# Side-chain substitutions in a minibinder against an alpha/beta hydrolase

The target is an alpha/beta hydrolase from Enterobacterales, possibly a single domain of it: TPGIYDLRYGMSAAERLDLFPACTQPAPLLIFIHGGYWHSQRKEEACSMAATFARRGVAVATLEYTLAPEATLAEIVHEVRSAVAWLYHHGAPFGIDPARIFVSGSSAGGHLCGMLIADGWQQRYRLPPDAIKGALALSGLYDLRPLCDIYINDWLHLTPEQAQTLSPLFLLPAK

The starting binder has 64 residues: GISILFAGGKKYYLLDPSNPNMDEEEKELYEKYSKMTDKELYDKFLDYIKNYDPDDPDQDLLAN

In silico complex, binder last:
């Protein structure tokens, strides 16, 4: 699939994204975030979906992030937030309209989408509070507290306090 | 079961049966959208993205 591969959005080796420009520009951007319980999968798993959106006039960025346990979940959240900020600030030369950025993902990626639409983080990344204009998260995890007691915590090492601060259920904007 | 988070404009819908705070609207939307395939949901999201107007902050992915 034609694209611009392994663009560096941060200092860690895994802080890379692939960018699939849209057929017409400037274009809205869909940022796709893979799942795998924060422990597996790779950005390359989204290539066919990326091609479909790009042909329909929506640019796609597929994110990679440092997997647990090499990174903590808080560090993974920081990495994906940094990727959004990078695309917002540096995406225009690639034909991306910064006023039309959207996010999607499933499973662990859905959790990360929830952390991206959460309140309270955007200013620290020099983003407006409404930088992300929409999200679709499928089969996500929104309350992580039960994970503290099951095998997934063998690589996350969440405390109950951390689980609460990393649960989108408690961080989504007021309705 | 299906767990769906939609967000668009100033609204979001956390359509997950373990969400203790689903209001009546969210329960109705859960019944409707939990029967859709991932492809159907992504097609709907694609249409929303393509028609998104940055000057209309109240656009709603699930409104028709």
């Amino acid at each position: 699939t034609p694209g611009i591969y392994d663009l560096r959005y941060g200092m860690s080796a895994a802080e890379r994204l692939d960018l699939f420009p849209a057929c017409t520009q400037p274009a809205p951007l869909l940022i796709f975030i893979h799942g795998g319980y924060w422990h597996s999968q790779r950005k390359e798993e989204a290539c066919s979906m990326a091609a479909t959106f790009a042909r329909r006039g929506v640019a796609v960025a597929t994110l990679e992030y440092t997997l647990a346990p090499e990174a903590t979940l808080a560090e993974i959240v920081h990495e994906v937030r940094s990727a959004v900020a990078w695309l917002y600030h540096h995406g225009a030369p690639f034909g991306i309209d910064p006023a039309r950025i959207f996010v999607s993902g499933s499973s662990a990626g859905g959790h990360l989408c929830g952390m991206l639409i959460a309140d309270g983080w955007q200013q620290r990344y020099r983003l407006p509070p409404d930088a992300i204009k929409g999200a679709l998260a499928l089969s996500g995890l929104y309350d992580l507290r039960p994970l503290c007691d099951i095998y997934i915590n063998d690589w996350l090492h969440l405390t109950p306090e951390q689980a609460q601060t990393l649960s989108p259920l408690f961080l989504l904007p007021a309705k | 079961g299906i767990s769906i988070l939609f967000a668009g404009g100033k609204k979001y819908y956390l359509l997950d049966p373990s969400n203790p705070n689903m209001d009546e609207e969210e329960k109705e939307l859960y019944e409707k959208y939990s029967k859709m395939t991932d492809k159907e949901l992504y097609d709907k999201f694609l249409d929303y993205i393509k028609n998104y107007d940055p000057d209309d902050p109240d656009q709603d992915l699930l409104a028709n």

The site centers on a largely hydrophobic sheet. The binder's first strand pairs with the backbone at target A135 and A137, while its second helix covers target L30, F53, F102, L136 and L138. Its second strand lies near target L172 and P173.

All structures and binding effects here are computed; none are measured. Each step modifies the incumbent, the best design so far, and is compared with it.

## Step 1: L41Y

My read on L41Y is that predicted affinity hardly changes. On the binder's second helix, leucine only grazes target L136 and L138. The larger tyrosine rests against L138, but that added contact is not enough to displace the incumbent.

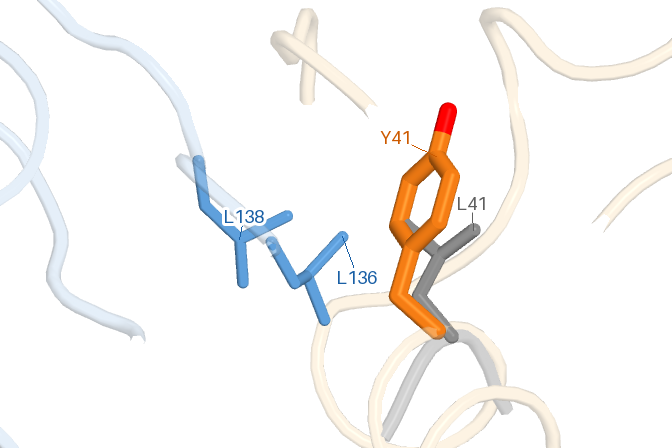
L41Y beside target L136 and L138, with the old side chain gray, the new one orange and target residues blue. In every panel, a dashed line is a polar contact in that particular model; the text goes by what most predictions agree on, which may be fewer bonds.

## Step 2: I49M

Relative to the incumbent, I49M leaves the modelled association unaltered. Further along the same helix, isoleucine touches target P28, V58 and F102. Flexible methionine keeps V58 and F102 and trades P28 for L30 and F53, apparently an even exchange of hydrophobic contacts.

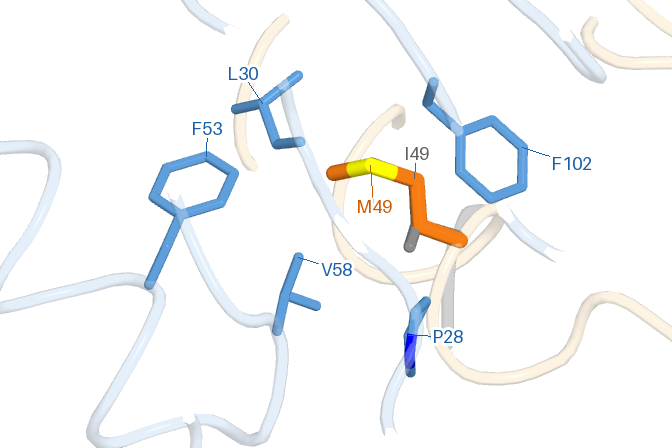
I49M among target P28, L30, F53, V58 and F102.

## Step 3: S3N+I4L+Y42F

This variant's predicted grip is no tighter or looser than before. Binder N3 loses serine's hydrogen bonds to target S139 and G140, and L4 slips off target L138. On the second helix, F42 lacks the hydroxyl that bonded to target S104, but meets F32 while keeping F53, L136 and L138. Losses and gains may offset each other. The starting design remains the incumbent.

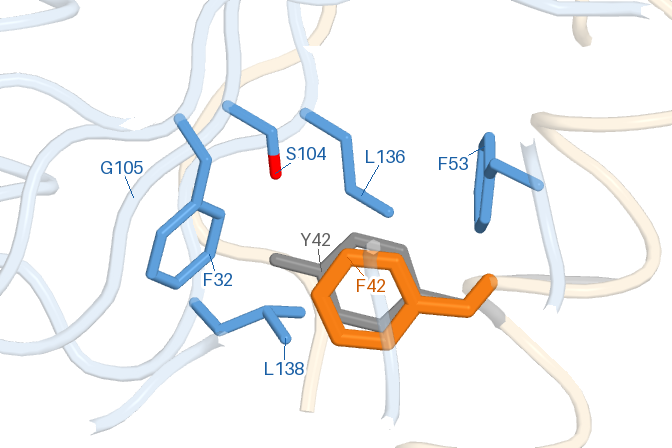
Y42F with target F32, F53, S104, L136 and L138.

## Step 4: Y12V

Y12V probably brings a gain in computed affinity. Tyrosine on the binder's second strand touches target L172, P173 and K175 and hydrogen-bonds to the P173 backbone. Valine gives up that bond and the K175 contact, keeps L172 and P173, and reaches I117.

A compact, beta-branched side chain suits a strand and plausibly fits this hydrophobic patch better. Elsewhere, binder K50 gains a hydrogen bond to the target R56 backbone, although that also appears in steps 1 and 2 without benefit. Y12V is carried forward.

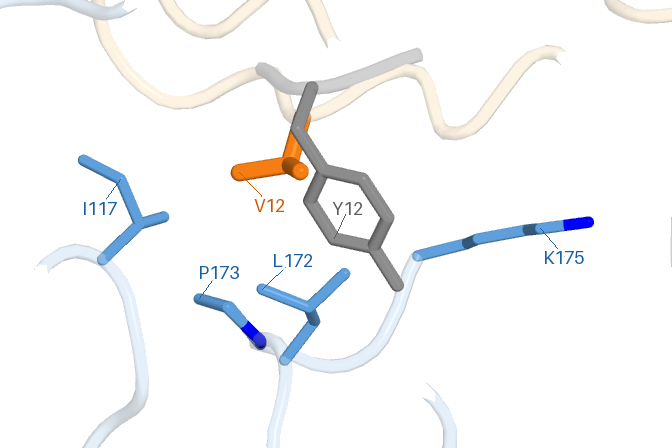
Y12V near target I117, L172, P173 and K175.

## Step 5: I2R+G8S+S34G

Together, these substitutions strengthen the predicted association. Binder position 2 only skims target S139 with either side chain, position 8 only skims target K133, and position 34, in the first helix, stays clear of the target.

Neighboring binder G9, however, gains a backbone hydrogen bond to target K133, which may extend the strand pairing. No individual substitution can be credited. All three join Y12V in the incumbent.

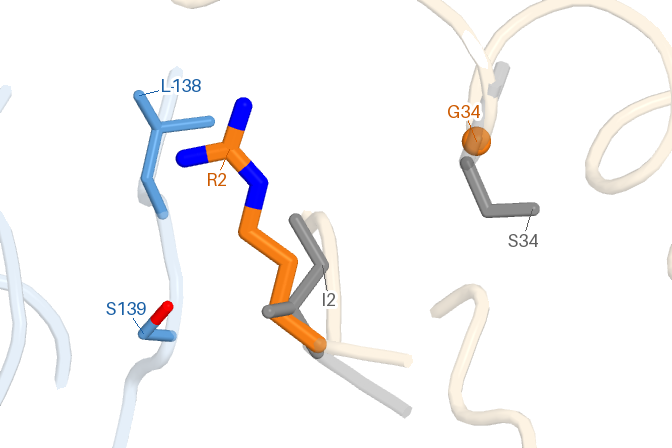
I2R and S34G, shown with target L138 and S139.

## Step 6: A7K

The A7K variant's modelled hold is about the same as before. Lysine preserves the first strand's backbone bond to target A135, and its long side chain adds contact with I117, K133 and G134. Meanwhile, the bonds from binder G9 to target K133 and binder S3 to target G140 disappear, perhaps cancelling any gain. Alanine stays.

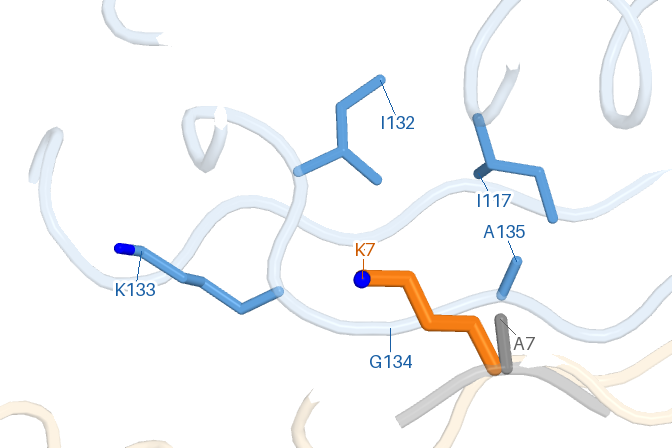
A7K beside target I117, K133, G134 and A135.

## Step 7: S18D

I read S18D as making no real difference to predicted affinity. Neither serine nor aspartate in this binder loop has a persistent target contact, so the new charge has no evident partner. The incumbent stands.

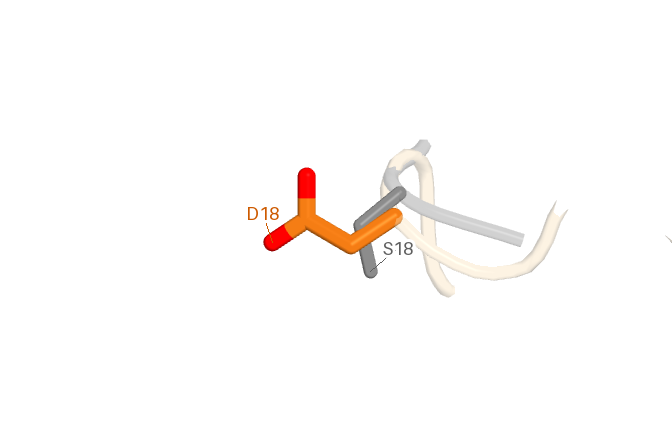
S18D, with no target residue close enough to draw.

## Step 8: F6L+L41F+I49L

Relative to the incumbent, this combination weakens the computed association. Binder L6 still touches target L136, F41 settles against target L136 and L138, and L49 exchanges target P28 for L30 while keeping V58 and F102.

All three side chains remain hydrophobic, and the contacts do not clearly explain the loss. Shape may matter, including the missing ring at position 6, but nothing isolates a cause. The combination is dropped.

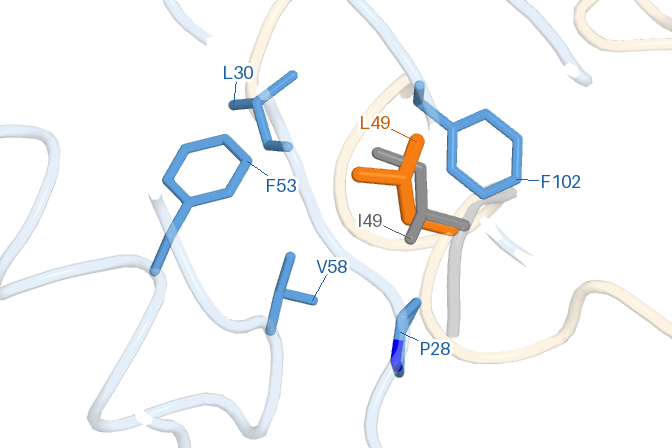
I49L among target P28, L30, F53, V58 and F102.

## Step 9: N21D+E24P+K44H

This variant's expected grip is essentially unchanged. The binder positions lie in a loop, the first helix and the second helix, respectively. None engages the target consistently before or after, which probably explains the indifference. None is kept.

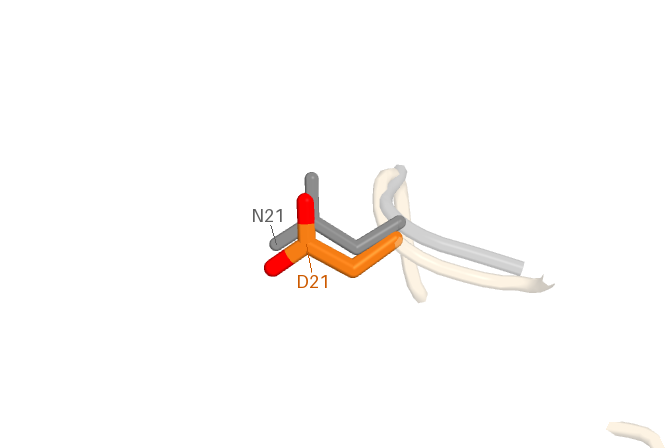
N21D, with no target residue near enough to show.

## Step 10: K50R

My read on K50R is little change in modelled affinity. Late in the binder's second helix, lysine bonds to the target R56 backbone and touches V58. Arginine keeps the bond but leans against R56 instead, bringing like charges together, and binder D43 loses its salt bridge to R56. These changes seem tolerable, but lysine stays.

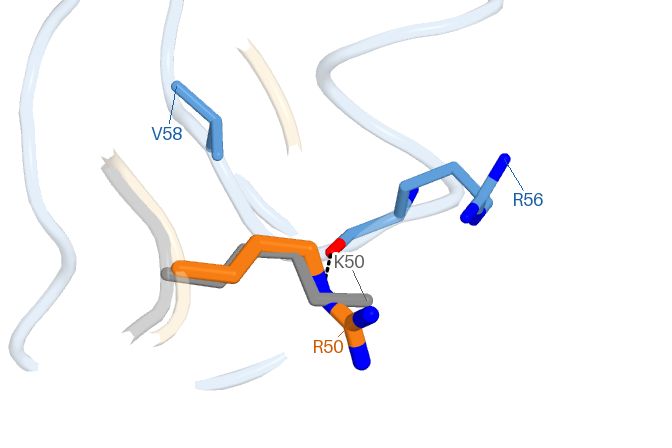
K50R beside target R56 and V58.

## Step 11: I4V+L41Q+L46I

These substitutions do not appreciably alter the predicted association. Binder V4 loosens its contact with target L138, while polar Q41 is as peripheral as leucine was. I46 preserves leucine's contacts with target F53, R56 and V58, as suits a conservative swap. Binder D47 gains a salt bridge to R56, yet the incumbent remains.

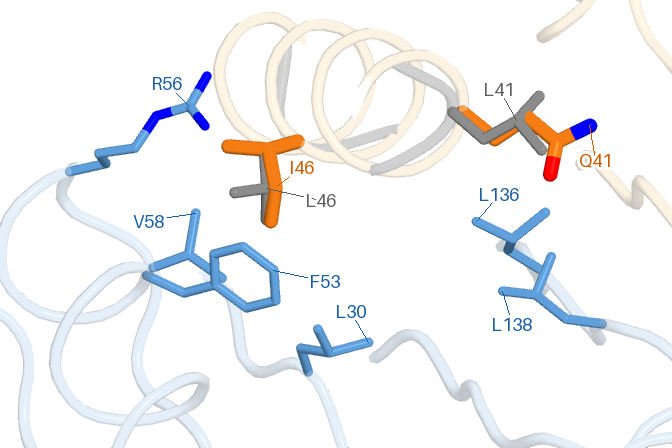
L46I and L41Q with target F53, R56, V58, L136 and L138.

## Step 12: Y52W

The Y52W variant's computed grip is no tighter or looser than before. In the loop after the binder's second helix, both rings lie against target R100, F102 and K133. The larger indole finds no new partner, and binder P54 loses touch with target A99. Tyrosine is retained.

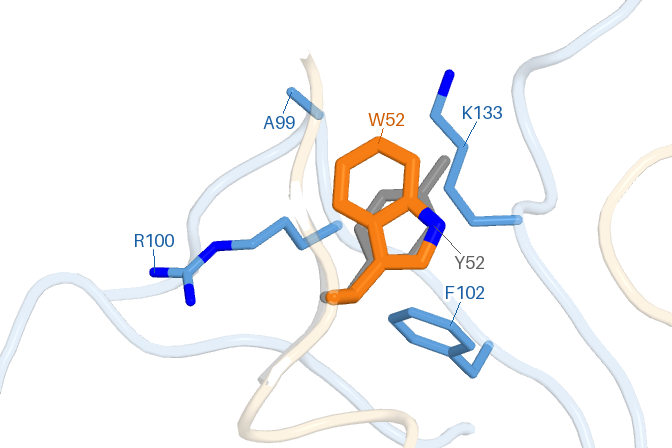
Y52W near target A99, R100, F102 and K133.

## Step 13: L5K+A7R+K50E

Here I read a large loss in predicted affinity. Binder K5 keeps the backbone bond to target A137 but puts a charge where leucine met target I117 and Y142, and also reaches L172. Binder R7 likewise reaches I117 and bonds to the target I132 backbone. E50 replaces lysine's backbone hydrogen bond with a salt bridge to target R56. The bonds from binder S3 to target G140 and binder G9 to target K133 are lost.

Burying lysine's charge at position 5 is the likeliest cause, since step 6 tolerates a positive residue at 7 and loses those same two bonds. That remains an inference, because the substitutions arrive together. All are discarded.

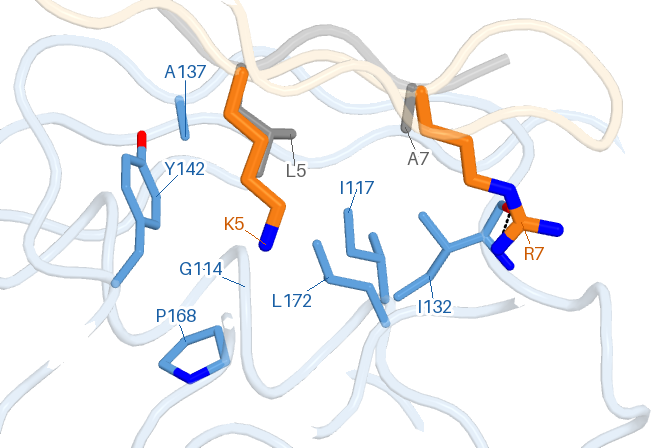
L5K and A7R with target I117, I132, A137, Y142 and L172.

## Step 14: I49A

Relative to the incumbent, I49A leaves the modelled association about level. Alanine keeps contact with target F102 but is too short for P28 and V58. With methionine also tolerated, this helix position seems to depend little on size, perhaps because binder F45 and L46 cover the same patch. Isoleucine stays.

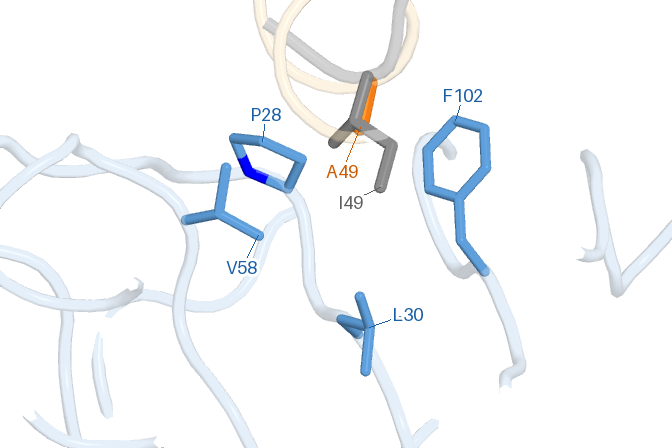
I49A facing target P28, L30, V58 and F102.

## Step 15: K10E

The K10E variant's predicted hold is much as before. Lysine, in the loop between the binder's strands, forms a salt bridge with target D119, bonds to the P129 backbone and touches P173. Glutamate loses both polar interactions and only brushes P173 and A174. Water may compete for those interactions, making them worth little. The substitution is not adopted.

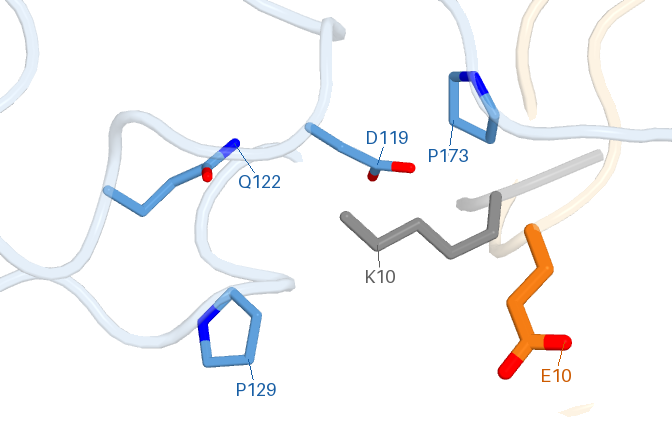
K10E near target D119, Q122, P129 and P173.

## Step 16: F6D

F6D probably means a loss in computed affinity. Phenylalanine on the binder's first strand covers target L136, whereas aspartate merely grazes A135. Binder G9 also loses its bond to target K133, and binder V12 leaves target I117.

Aspartate is a poor strand former and costly to bury against a hydrophobic sheet. Step 8 also removes this ring and fares worse, consistent with a preference for an aromatic residue, though other substitutions confound that comparison. Phenylalanine stays.

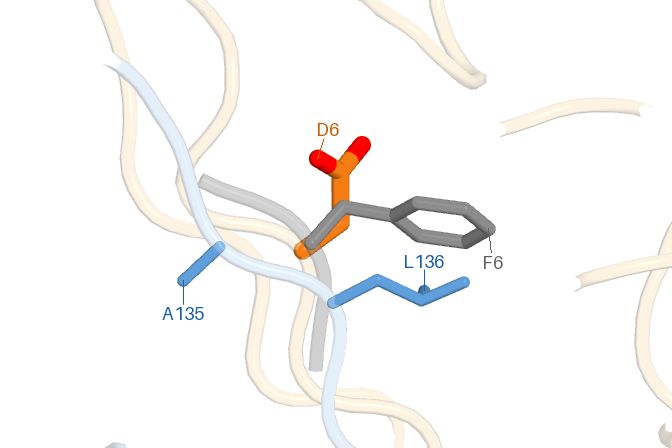
F6D beside target A135 and L136.

## What this target wants

The best design is the incumbent from step 5, carrying I2R+G8S+Y12V+S34G. It has a confidently modelled interface and is predicted to bind better than the start.

Its sequence is: GRSILFASGKKVYLLDPSNPNMDEEEKELYEKYGKMTDKELYDKFLDYIKNYDPDDPDQDLLAN

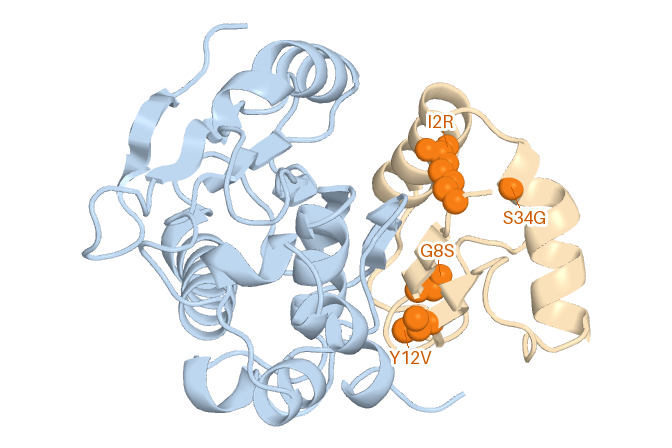
The final complex, with the target pale blue, the binder pale orange and side chains differing from the start as orange spheres.

The predictions favor a binder strand paired with target K133, A135 and A137, with hydrophobic L5 facing target I117 and Y142, and aromatic F6 over target L136. At binder position 12, they prefer compact valine to tyrosine.

On the second helix, binder Y42, F45 and L46 supply aromatic and aliphatic cover for the target's sheet and F53, although F45 is never varied. Binder positions 7, 10, 41, 49, 50 and 52 each accept an alternative without a clear predicted benefit.

The models argue against aspartate at binder position 6 and, less directly, against charge at 5 and the combination F6L+L41F+I49L. Extra bulk or salt bridges at the rim offer no evident reward.